Q: The target is the DUF6924 domain-containing protein from Actinocatenispora: MPQPLPATEAALLVRTGFADDARWESILTDVFEPEEDSGLGMQAGVHPLSDPQYAGCTLAEVLALVPAAYPHTFLFVVDDVALREFRHPLLVVDLRPPERGRRFRCVPEAVRTIEANLFTDNLGFDELAASADADGVYRDY

The starting minibinder is: MSPAEIEYYLIFFESKIKLLKRYKREGNPKSDEVFLEAVELAKILFPESLESVVRMLEYVANH

Predicted starting complex, target first:
Amino acid sequence: MPQPLPATEAALLVRTGFADDARWESILTDVFEPEEDSGLGMQAGVHPLSDPQYAGCTLAEVLALVPAAYPHTFLFVVDDVALREFRHPLLVVDLRPPERGRRFRCVPEAVRTIEANLFTDNLGFDELAASADADGVYRDY
Amino acid sequence: MSPAEIEYYLIFFESKIKLLKRYKREGNPKSDEVFLEAVELAKILFPESLESVVRMLEYVANH
């Protein structure tokens, strides 16, 4: 049985898709690519978790593994859909009641923007989800 | 304001514009509230260009 997820200082980006390590690394590169426009480049404030014990976990299984001590109201999941689909849409997951477990998808380069908005409460989960494109994928442009 | 703070405010501002476009396209009346929030961010980011930025926001909200 998988261990509970760690209660890290930054919100987790949990790997559940293990079919392709090269695509995982490419996704991480895109997640942490600094924003170019400022010259200082802010990186996404997330903690990647690549542990084979979580391979193939469903979203329901991931949610069950979130410990009470986990201090964030959201997390990200990189599943097999993200590995194989064009633009690698990964999951953004809400942990707040009453709708805990609701989700949308985002491109890796949008993780920075989503984390910044949720961490600071500039936009809530609903507002970010409403900003997604017609196909349900949030893109940072 | 530090460079890091400016970058956060730019992210916030662009996020409000994205939401504003979506709410306007869908006829969601919350677009009025989002517009005003974007103006408040513009006051912080572009105090010397505010009139010009507000005209841009009005264009975005109607097109």
């Amino acid at each position: 049985m998988p261990q509970p997820l760690p209660a890290t200082e930054a919100a987790l980006l949990v790997r559940t898709g293990f079919a392709d390590d090269a695509r995982w690394e490419s996704i991480l590169t895109d997640v942490f690519e600094p924003e170019e426009d400022s010259g200082l480049g802010m990186q996404a404030g997330v903690h990647p978790l690549s542990d084979p014990q979580y391979a193939g976990c469903t979203l329901a299984e991931v949610l069950a593994l979130v410990p009470a001590a986990y201090p964030h109201t959201f997390l990200f999941v990189v599943d097999d859909v993200a590995l194989r689909e064009f633009r690698h849409p990964l999951l953004v997951v809400d942990l707040r009641p009453p709708e805990r477990g609701r989700r949308f998808r985002c491109v890796p380069e949008a993780v920075r923007t989503i984390e910044a908005n949720l961490f600071t409460d500039n936009l809530g989960f609903d507002e970010l989800a409403a900003s997604a494109d017609a196909d349900g994928v949030y893109r940072d442009y | 304001m530090s460079p890091a703070e400016i970058e956060y405010y730019l992210i916030f501002f662009e996020s409000k514009i994205k939401l504003l476009k979506r709410y306007k396209r869908e006829g969601n009346p919350k677009s009025d509230e989002v517009f005003l929030e974007a103006v408040e961010l513009a006051k912080i980011l572009f105090p010397e260009s505010l009139e010009s930025v507000v005209r841009m926001l009005e264009y975005v909200a109607n097109h």

A: All structures and binding effects here are computational predictions, with no experimental measurements behind them.

Q: What happens when the binder's leucine 19 is changed to phenylalanine?

A: The change is expected to hurt. Neither the start nor this variant has a reliably modelled position on the target, so contacts cannot say why. The starting design remains the template, the best design so far.

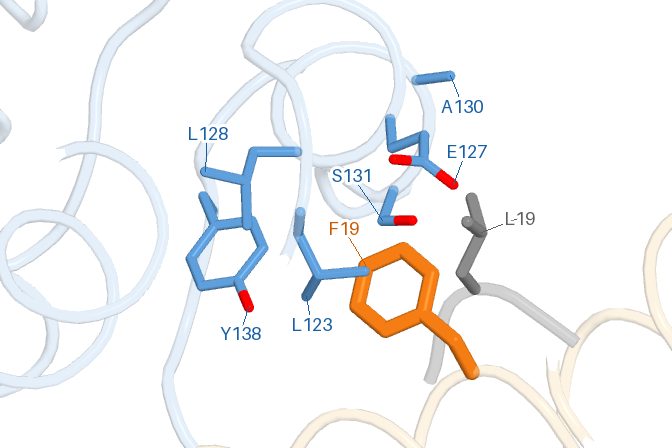
Leucine 19 to phenylalanine near target Leu123, Glu127 and Tyr138, with the old side chain gray, the new one orange and target residues blue. Dashes in these pictures mark polar contacts in a single prediction; some don't hold up in repeat predictions, and the text doesn't count them.

Q: What about tyrosine 8 to glutamate?

A: Predicted affinity falls, and the change is dropped. An aromatic ring gives way to a negative charge, but with both placements uncertain, no particular contact can be blamed.

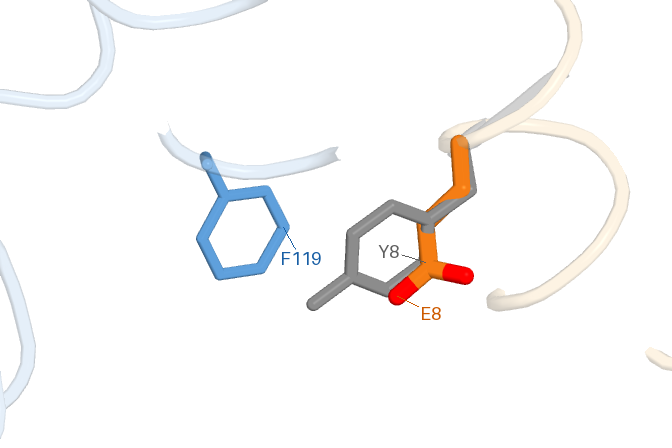
Tyrosine 8 to glutamate, with target Phe119.

Q: And tyrosine 8 to histidine together with lysine 18 to arginine?

A: This variant is less likely to bind, by the model, so the template stays. The ring at 8 shrinks while 18 stays positive, and no trustworthy complex shows which matters.

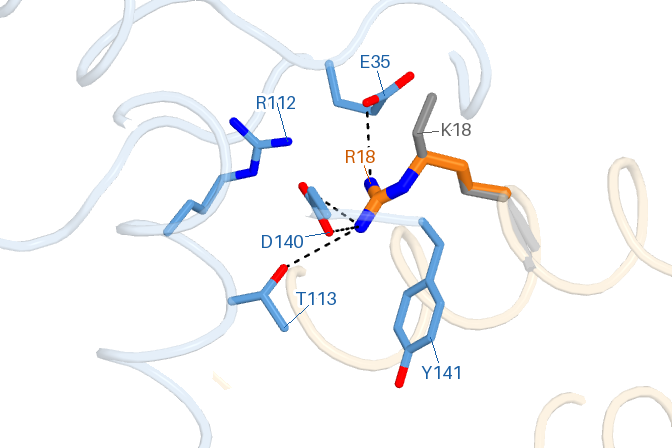
Lysine 18 to arginine, with target Glu35, Asp140 and Tyr141.

Q: How does isoleucine 11 to asparagine fare?

A: It is a predicted loss and is not kept. Replacing a hydrocarbon with a polar amide may remove useful nonpolar surface, though the binder's placement is too uncertain to confirm that.

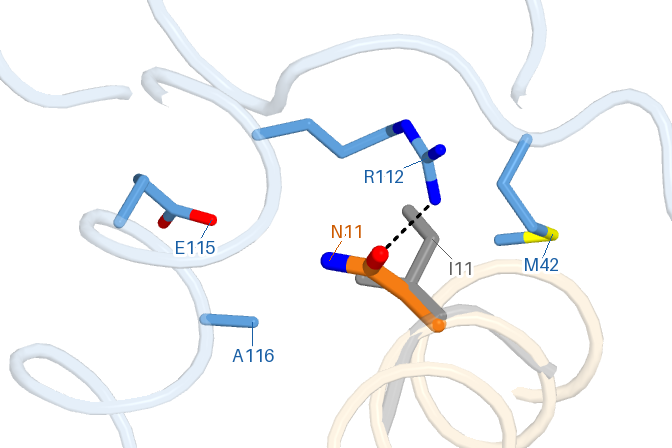
Isoleucine 11 to asparagine, with target Met42, Arg112 and Ala116.

Q: Suppose glutamate 7 goes to glutamine and leucine 19 to tyrosine?

A: The pair is predicted to destabilize the complex and is set aside. One change removes a charge and the other adds a bulky ring, but there are no dependable contacts to separate their effects.

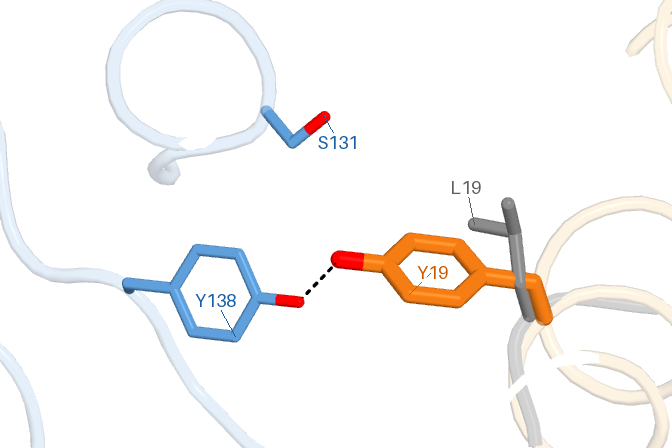
Leucine 19 to tyrosine, with target Ser131 and Tyr138.

Q: What of lysine 18 to alanine with tyrosine 23 to phenylalanine?

A: Together they are expected to hurt, so neither is kept. The binder gives up a positive charge and a hydroxyl, and how it meets the target remains unresolved.

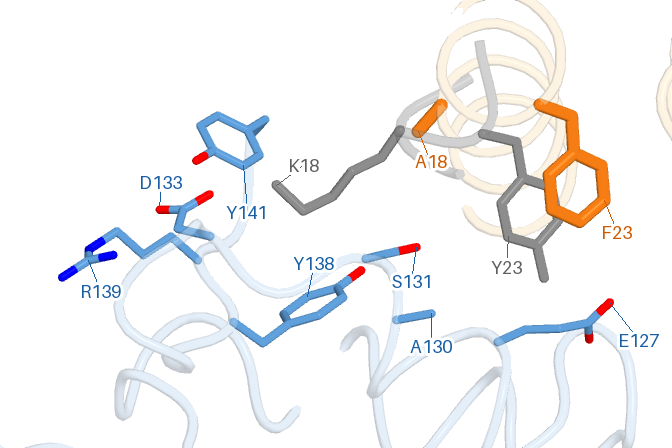
Lysine 18 to alanine and tyrosine 23 to phenylalanine, with target Glu127, Ser131 and Tyr141.

Q: What does serine 15 to phenylalanine do?

A: Predicted affinity falls, leaving the template as it is. A large ring could crowd a spot suited to a small side chain, but without a settled binding geometry that is a guess.

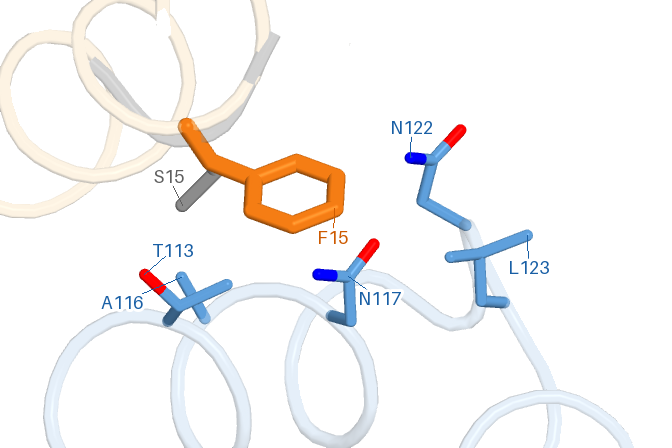
Serine 15 to phenylalanine, with target Ala116, Asn117 and Leu123.

Q: And isoleucine 11 to glutamate?

A: That is a predicted loss, also discarded. No reliable complex emerges, though the results for asparagine and glutamate together suggest that position 11 prefers a nonpolar side chain.

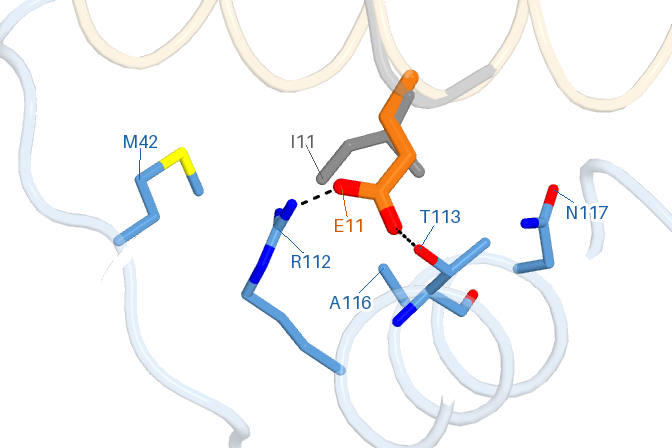
Isoleucine 11 to glutamate, with target Met42, Arg112 and Thr113.

Q: How about isoleucine 11 to leucine?

A: This one is more likely to bind, by the model, and becomes the template. The binder now has a credible position, with Leu11 on its first helix resting against the target's Met42, Thr113 and Ala116. That largely nonpolar patch suits a hydrocarbon, though the contacts do not explain why leucine does better than isoleucine here.

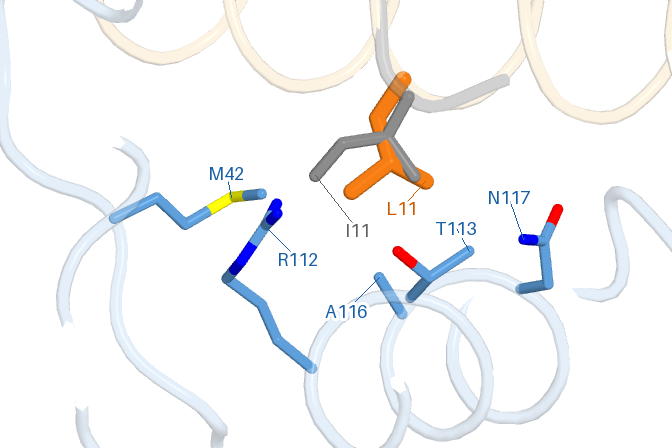
Isoleucine 11 to leucine, with target Met42, Thr113 and Ala116.

Q: On that template, what comes of arginine 22 to lysine?

A: Predicted affinity rises, and Lys22 is carried forward. Arg22, farther along the same helix, hydrogen-bonds to the backbone of the target's Ala132. Lysine keeps that bond and also reaches the backbone of Ala130, perhaps because its compact charged tip fits better between the carbonyls.

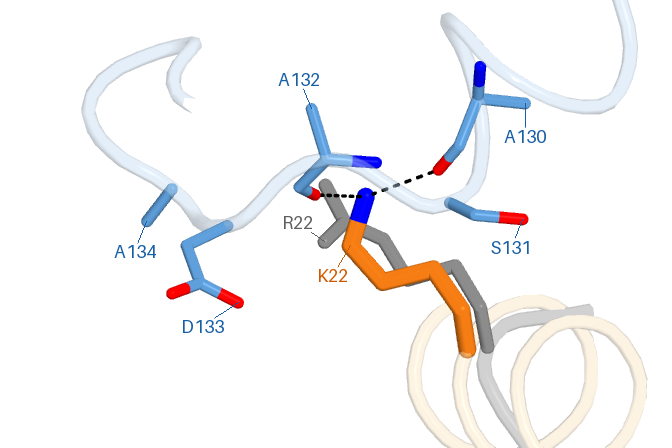
Arginine 22 to lysine, with target Ala130, Ser131 and Ala132.

Q: What about glutamate 7 to aspartate?

A: Predicted affinity is essentially unchanged, so the template keeps glutamate. Glu7 lies against Met42 in a target loop, and the shorter aspartate touches both Met42 and Leu40. The charge is the same, and the added contact brings no evident benefit.

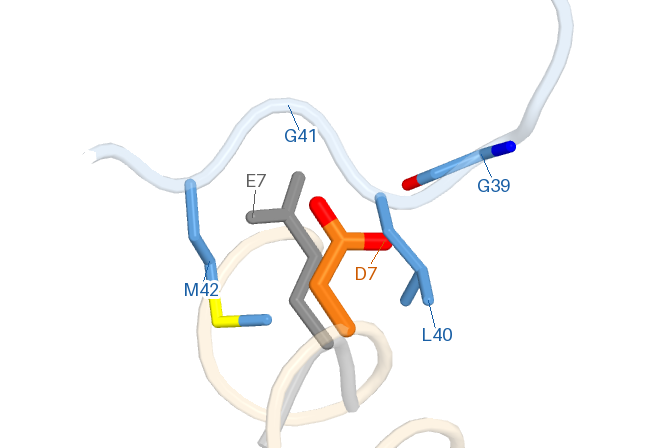
Glutamate 7 to aspartate, with target Leu40, Gly41 and Met42.

Q: And leucine 11 back to isoleucine, with phenylalanine 12 to glutamine?

A: The result is a large predicted gain, and this variant is the new template. Ile11 keeps the target's Thr113 and Ala116 but trades Met42 for Arg112. Like the phenylalanine, Gln12 sits against Thr120 and Asn122, with a backbone hydrogen bond to Asn122. These polar neighbors may suit an amide better than a ring, though neither change is tested alone on this template.

The wider interface shifts too. The binder's Ile6 meets Leu40, its Glu7 forms a salt bridge with Arg112, and its Tyr8 hydrogen-bonds to Glu115. Meanwhile its Lys18 lets go of Ser131, Tyr138 and the backbone of Arg139.

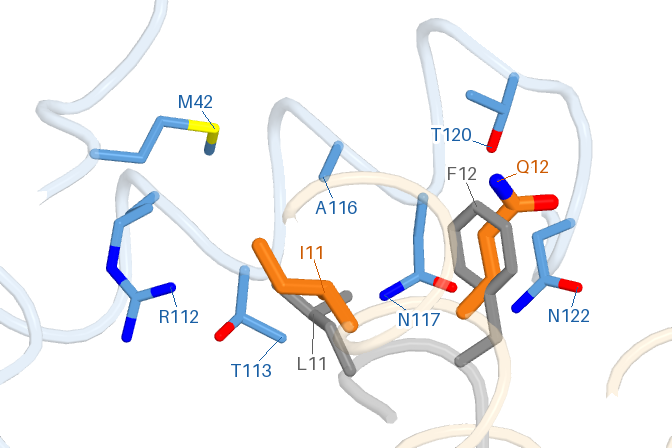
Leucine 11 to isoleucine and phenylalanine 12 to glutamine, with target Arg112, Ala116, Thr120 and Asn122.

Q: What follows from glutamine 12 to serine plus lysine 16 to histidine?

A: Predicted affinity falls sharply, and both are dropped. Ser12 hydrogen-bonds to the target's Asn117 and Asn122 but no longer covers Thr120. His16 retains lysine's contacts with Asn122 and Leu123, including the bond to the Asn122 backbone, while being shorter and mostly uncharged.

Elsewhere, the binder's Tyr9, Lys18 and Lys22 pick up Thr120, Tyr141 and Ser131, respectively, while its Ile6 leaves Leu40 and its Ser15 leaves Leu123. The lost packing or lost charge may outweigh the new contacts, but the two changes cannot be separated.

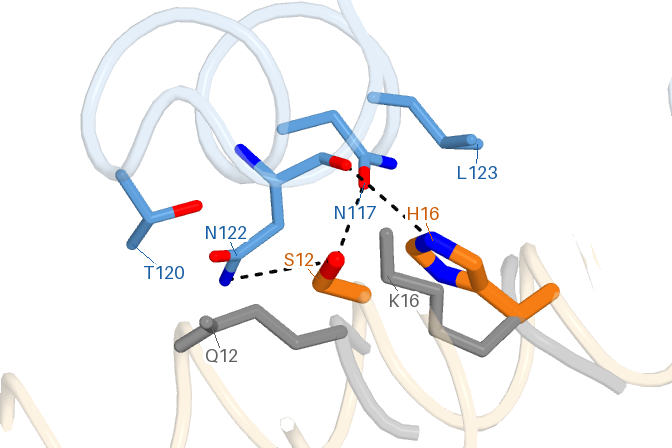
Glutamine 12 to serine and lysine 16 to histidine, with target Asn117, Thr120, Asn122 and Leu123.

Q: How about glutamate 7 to aspartate with glutamine 12 to arginine?

A: The pair is predicted to stabilize the complex and takes over as the template. Asp7 gives up glutamate's hydrogen bond to the target's Ser38 and salt bridge with Arg112. It nestles instead against Leu40 and Met42, accepting hydrogen bonds from the backbone of Gly41 and Met42, a natural role for a short carboxylate. Arg12 preserves glutamine's contacts with Thr120 and Asn122, and the binder's Leu10 and Ile11 replace Ile6 against Leu40.

Arginine's charge may suit this acidic target. Aspartate alone made no real difference earlier, but that was on another template, so the credit stays with the pair.

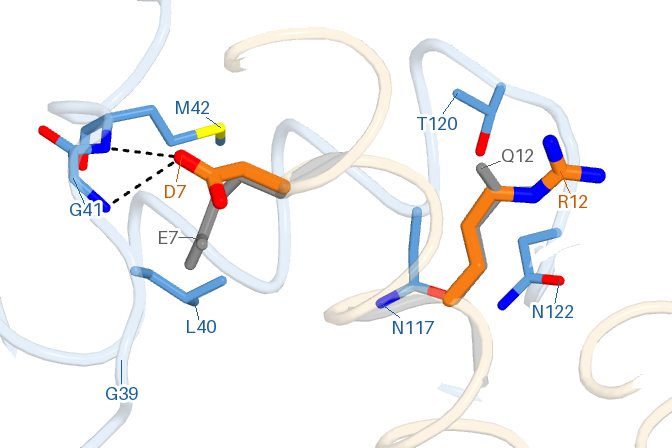
Glutamate 7 to aspartate and glutamine 12 to arginine, with target Gly41, Met42, Thr120 and Asn122.

Q: What about isoleucine 11 to glutamate and lysine 18 to tryptophan?

A: This is a large predicted loss, and the template stands. Ile11 sits among the target's Leu40, Met42, Arg112, Thr113 and Ala116, while Lys18 forms a salt bridge with Asp140. The variant has no reliable placement. Burying a charge at 11 is probably costly, in line with glutamate's earlier result, and tryptophan cannot make the salt bridge.

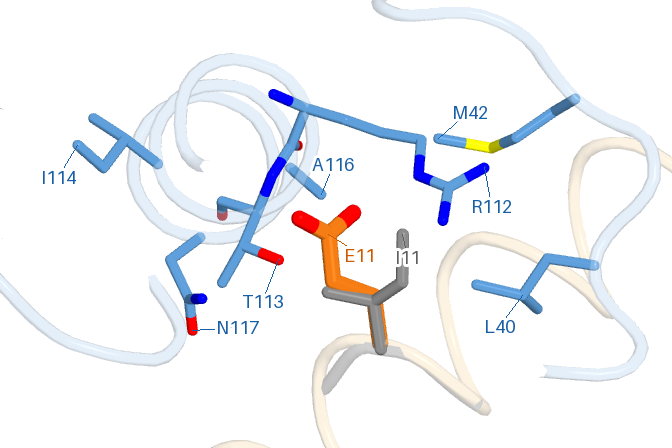
Isoleucine 11 to glutamate, with target Leu40, Met42, Thr113 and Ala116.

Q: And tyrosine 8 to histidine with leucine 19 to phenylalanine?

A: The variant is far less likely to bind, by the model, and is not adopted. Tyr8 lies across the target's Met42, Ala116 and Phe119 and hydrogen-bonds to Glu115, while Leu19 touches Leu123 and Glu127. With the changes, the docking becomes uncertain. Histidine may be too short to do tyrosine's job, and a ring may fit poorly at 19, where phenylalanine alone was also a predicted loss.

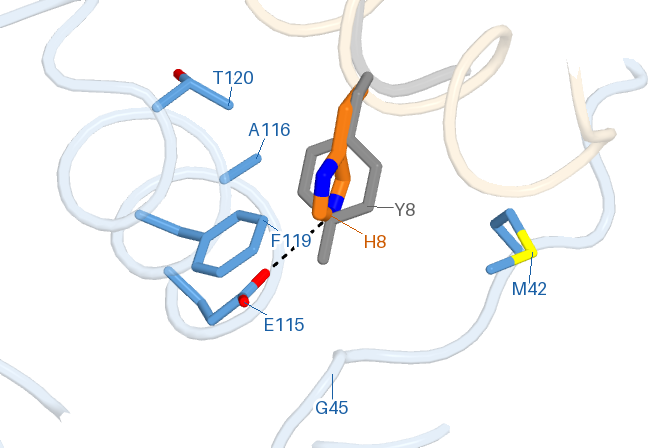
Tyrosine 8 to histidine, with target Met42, Glu115, Ala116 and Phe119.

Q: What happens with arginine 12 to valine and leucine 19 to phenylalanine?

A: They are expected to hurt badly, so neither is retained. No dependable arrangement replaces the contacts of Arg12 with the target's Thr120 and Asn122, or of Leu19 with Leu123 and Glu127. Valine is short and less comfortable in a helix, but the ring at 19 could account for the loss as well.

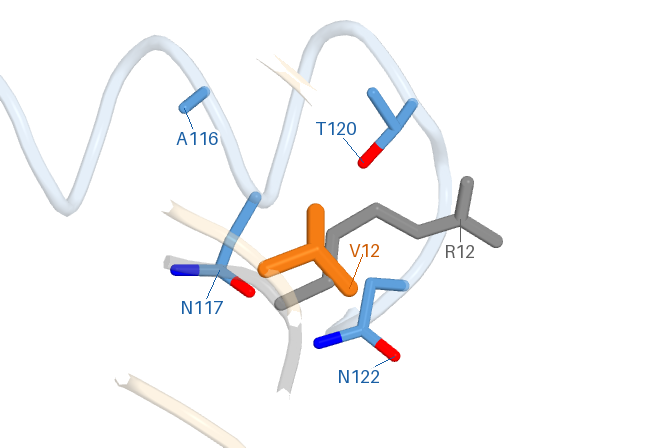
Arginine 12 to valine, with target Asn117, Thr120 and Asn122.

Q: And leucine 10 to isoleucine with lysine 16 to tyrosine?

A: Predicted affinity falls steeply, and the template is unchanged. Leu10 leans on the target's Leu40, while Lys16 lies along Asn122 and Leu123 and bonds to the Asn122 backbone. The variant cannot be placed with confidence. Altered branching at 10 or losing the flexible, charged chain at 16 could each be responsible.

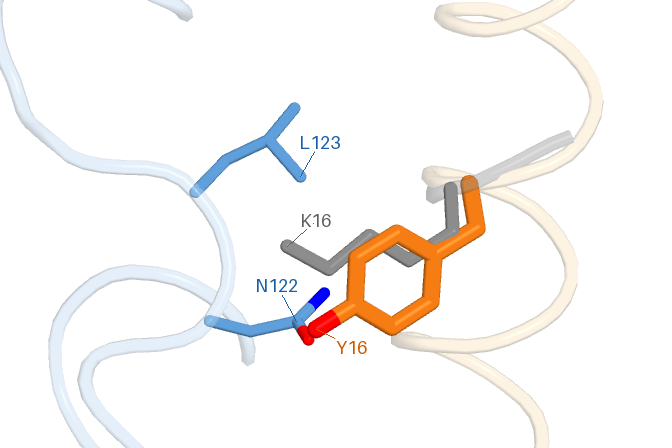
Lysine 16 to tyrosine, with target Asn122 and Leu123.

Q: Which design is best overall?

A: It is the template carrying Asp7, Arg12 and Lys22, with the original Ile11 restored. It has a confidently modelled interface and is far more likely to bind than the start, by the model.

Its sequence is: MSPAEIDYYLIRFESKIKLLKKYKREGNPKSDEVFLEAVELAKILFPESLESVVRMLEYVANH

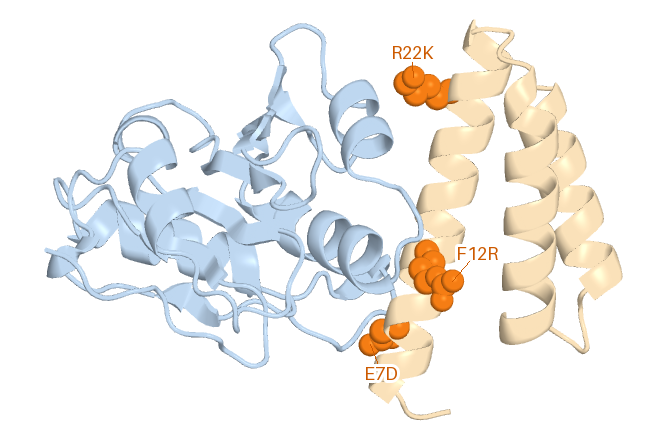
The final complex, with the target pale blue, the binder pale orange and the side chains at changed positions 7, 12 and 22 as orange spheres.

Q: What does this target want from a binder?

A: The predictions favor a helix with a hydrophobic center and polar anchors around it. Position 11 wants an aliphatic side chain against the target's Leu40, Met42, Thr113 and Ala116. Beside it, Leu10 covers Leu40, and Tyr8 combines a ring against Phe119 with a hydrogen bond to Glu115. An acid at 7, aspartate in the best design, holds the backbone of Gly41 and Met42.

Farther along the binder, a long polar side chain, arginine or glutamine, is favored at 12 beside Thr120 and Asn122. Small Ser15 bonds to Asn117, Lys16 to the Asn122 backbone and Lys18 to Asp140, while Leu19 rests on Leu123 and Glu127. Lysine at 22 brings a predicted gain when introduced but is not among the final contacts.

The predictions argue against asparagine or glutamate at 11, glutamate at 8, and phenylalanine at 15 or 19. Short side chains at 12, histidine at 8, isoleucine at 10, and replacing Lys16 or Lys18 also look unfavorable, though that evidence comes only from paired changes.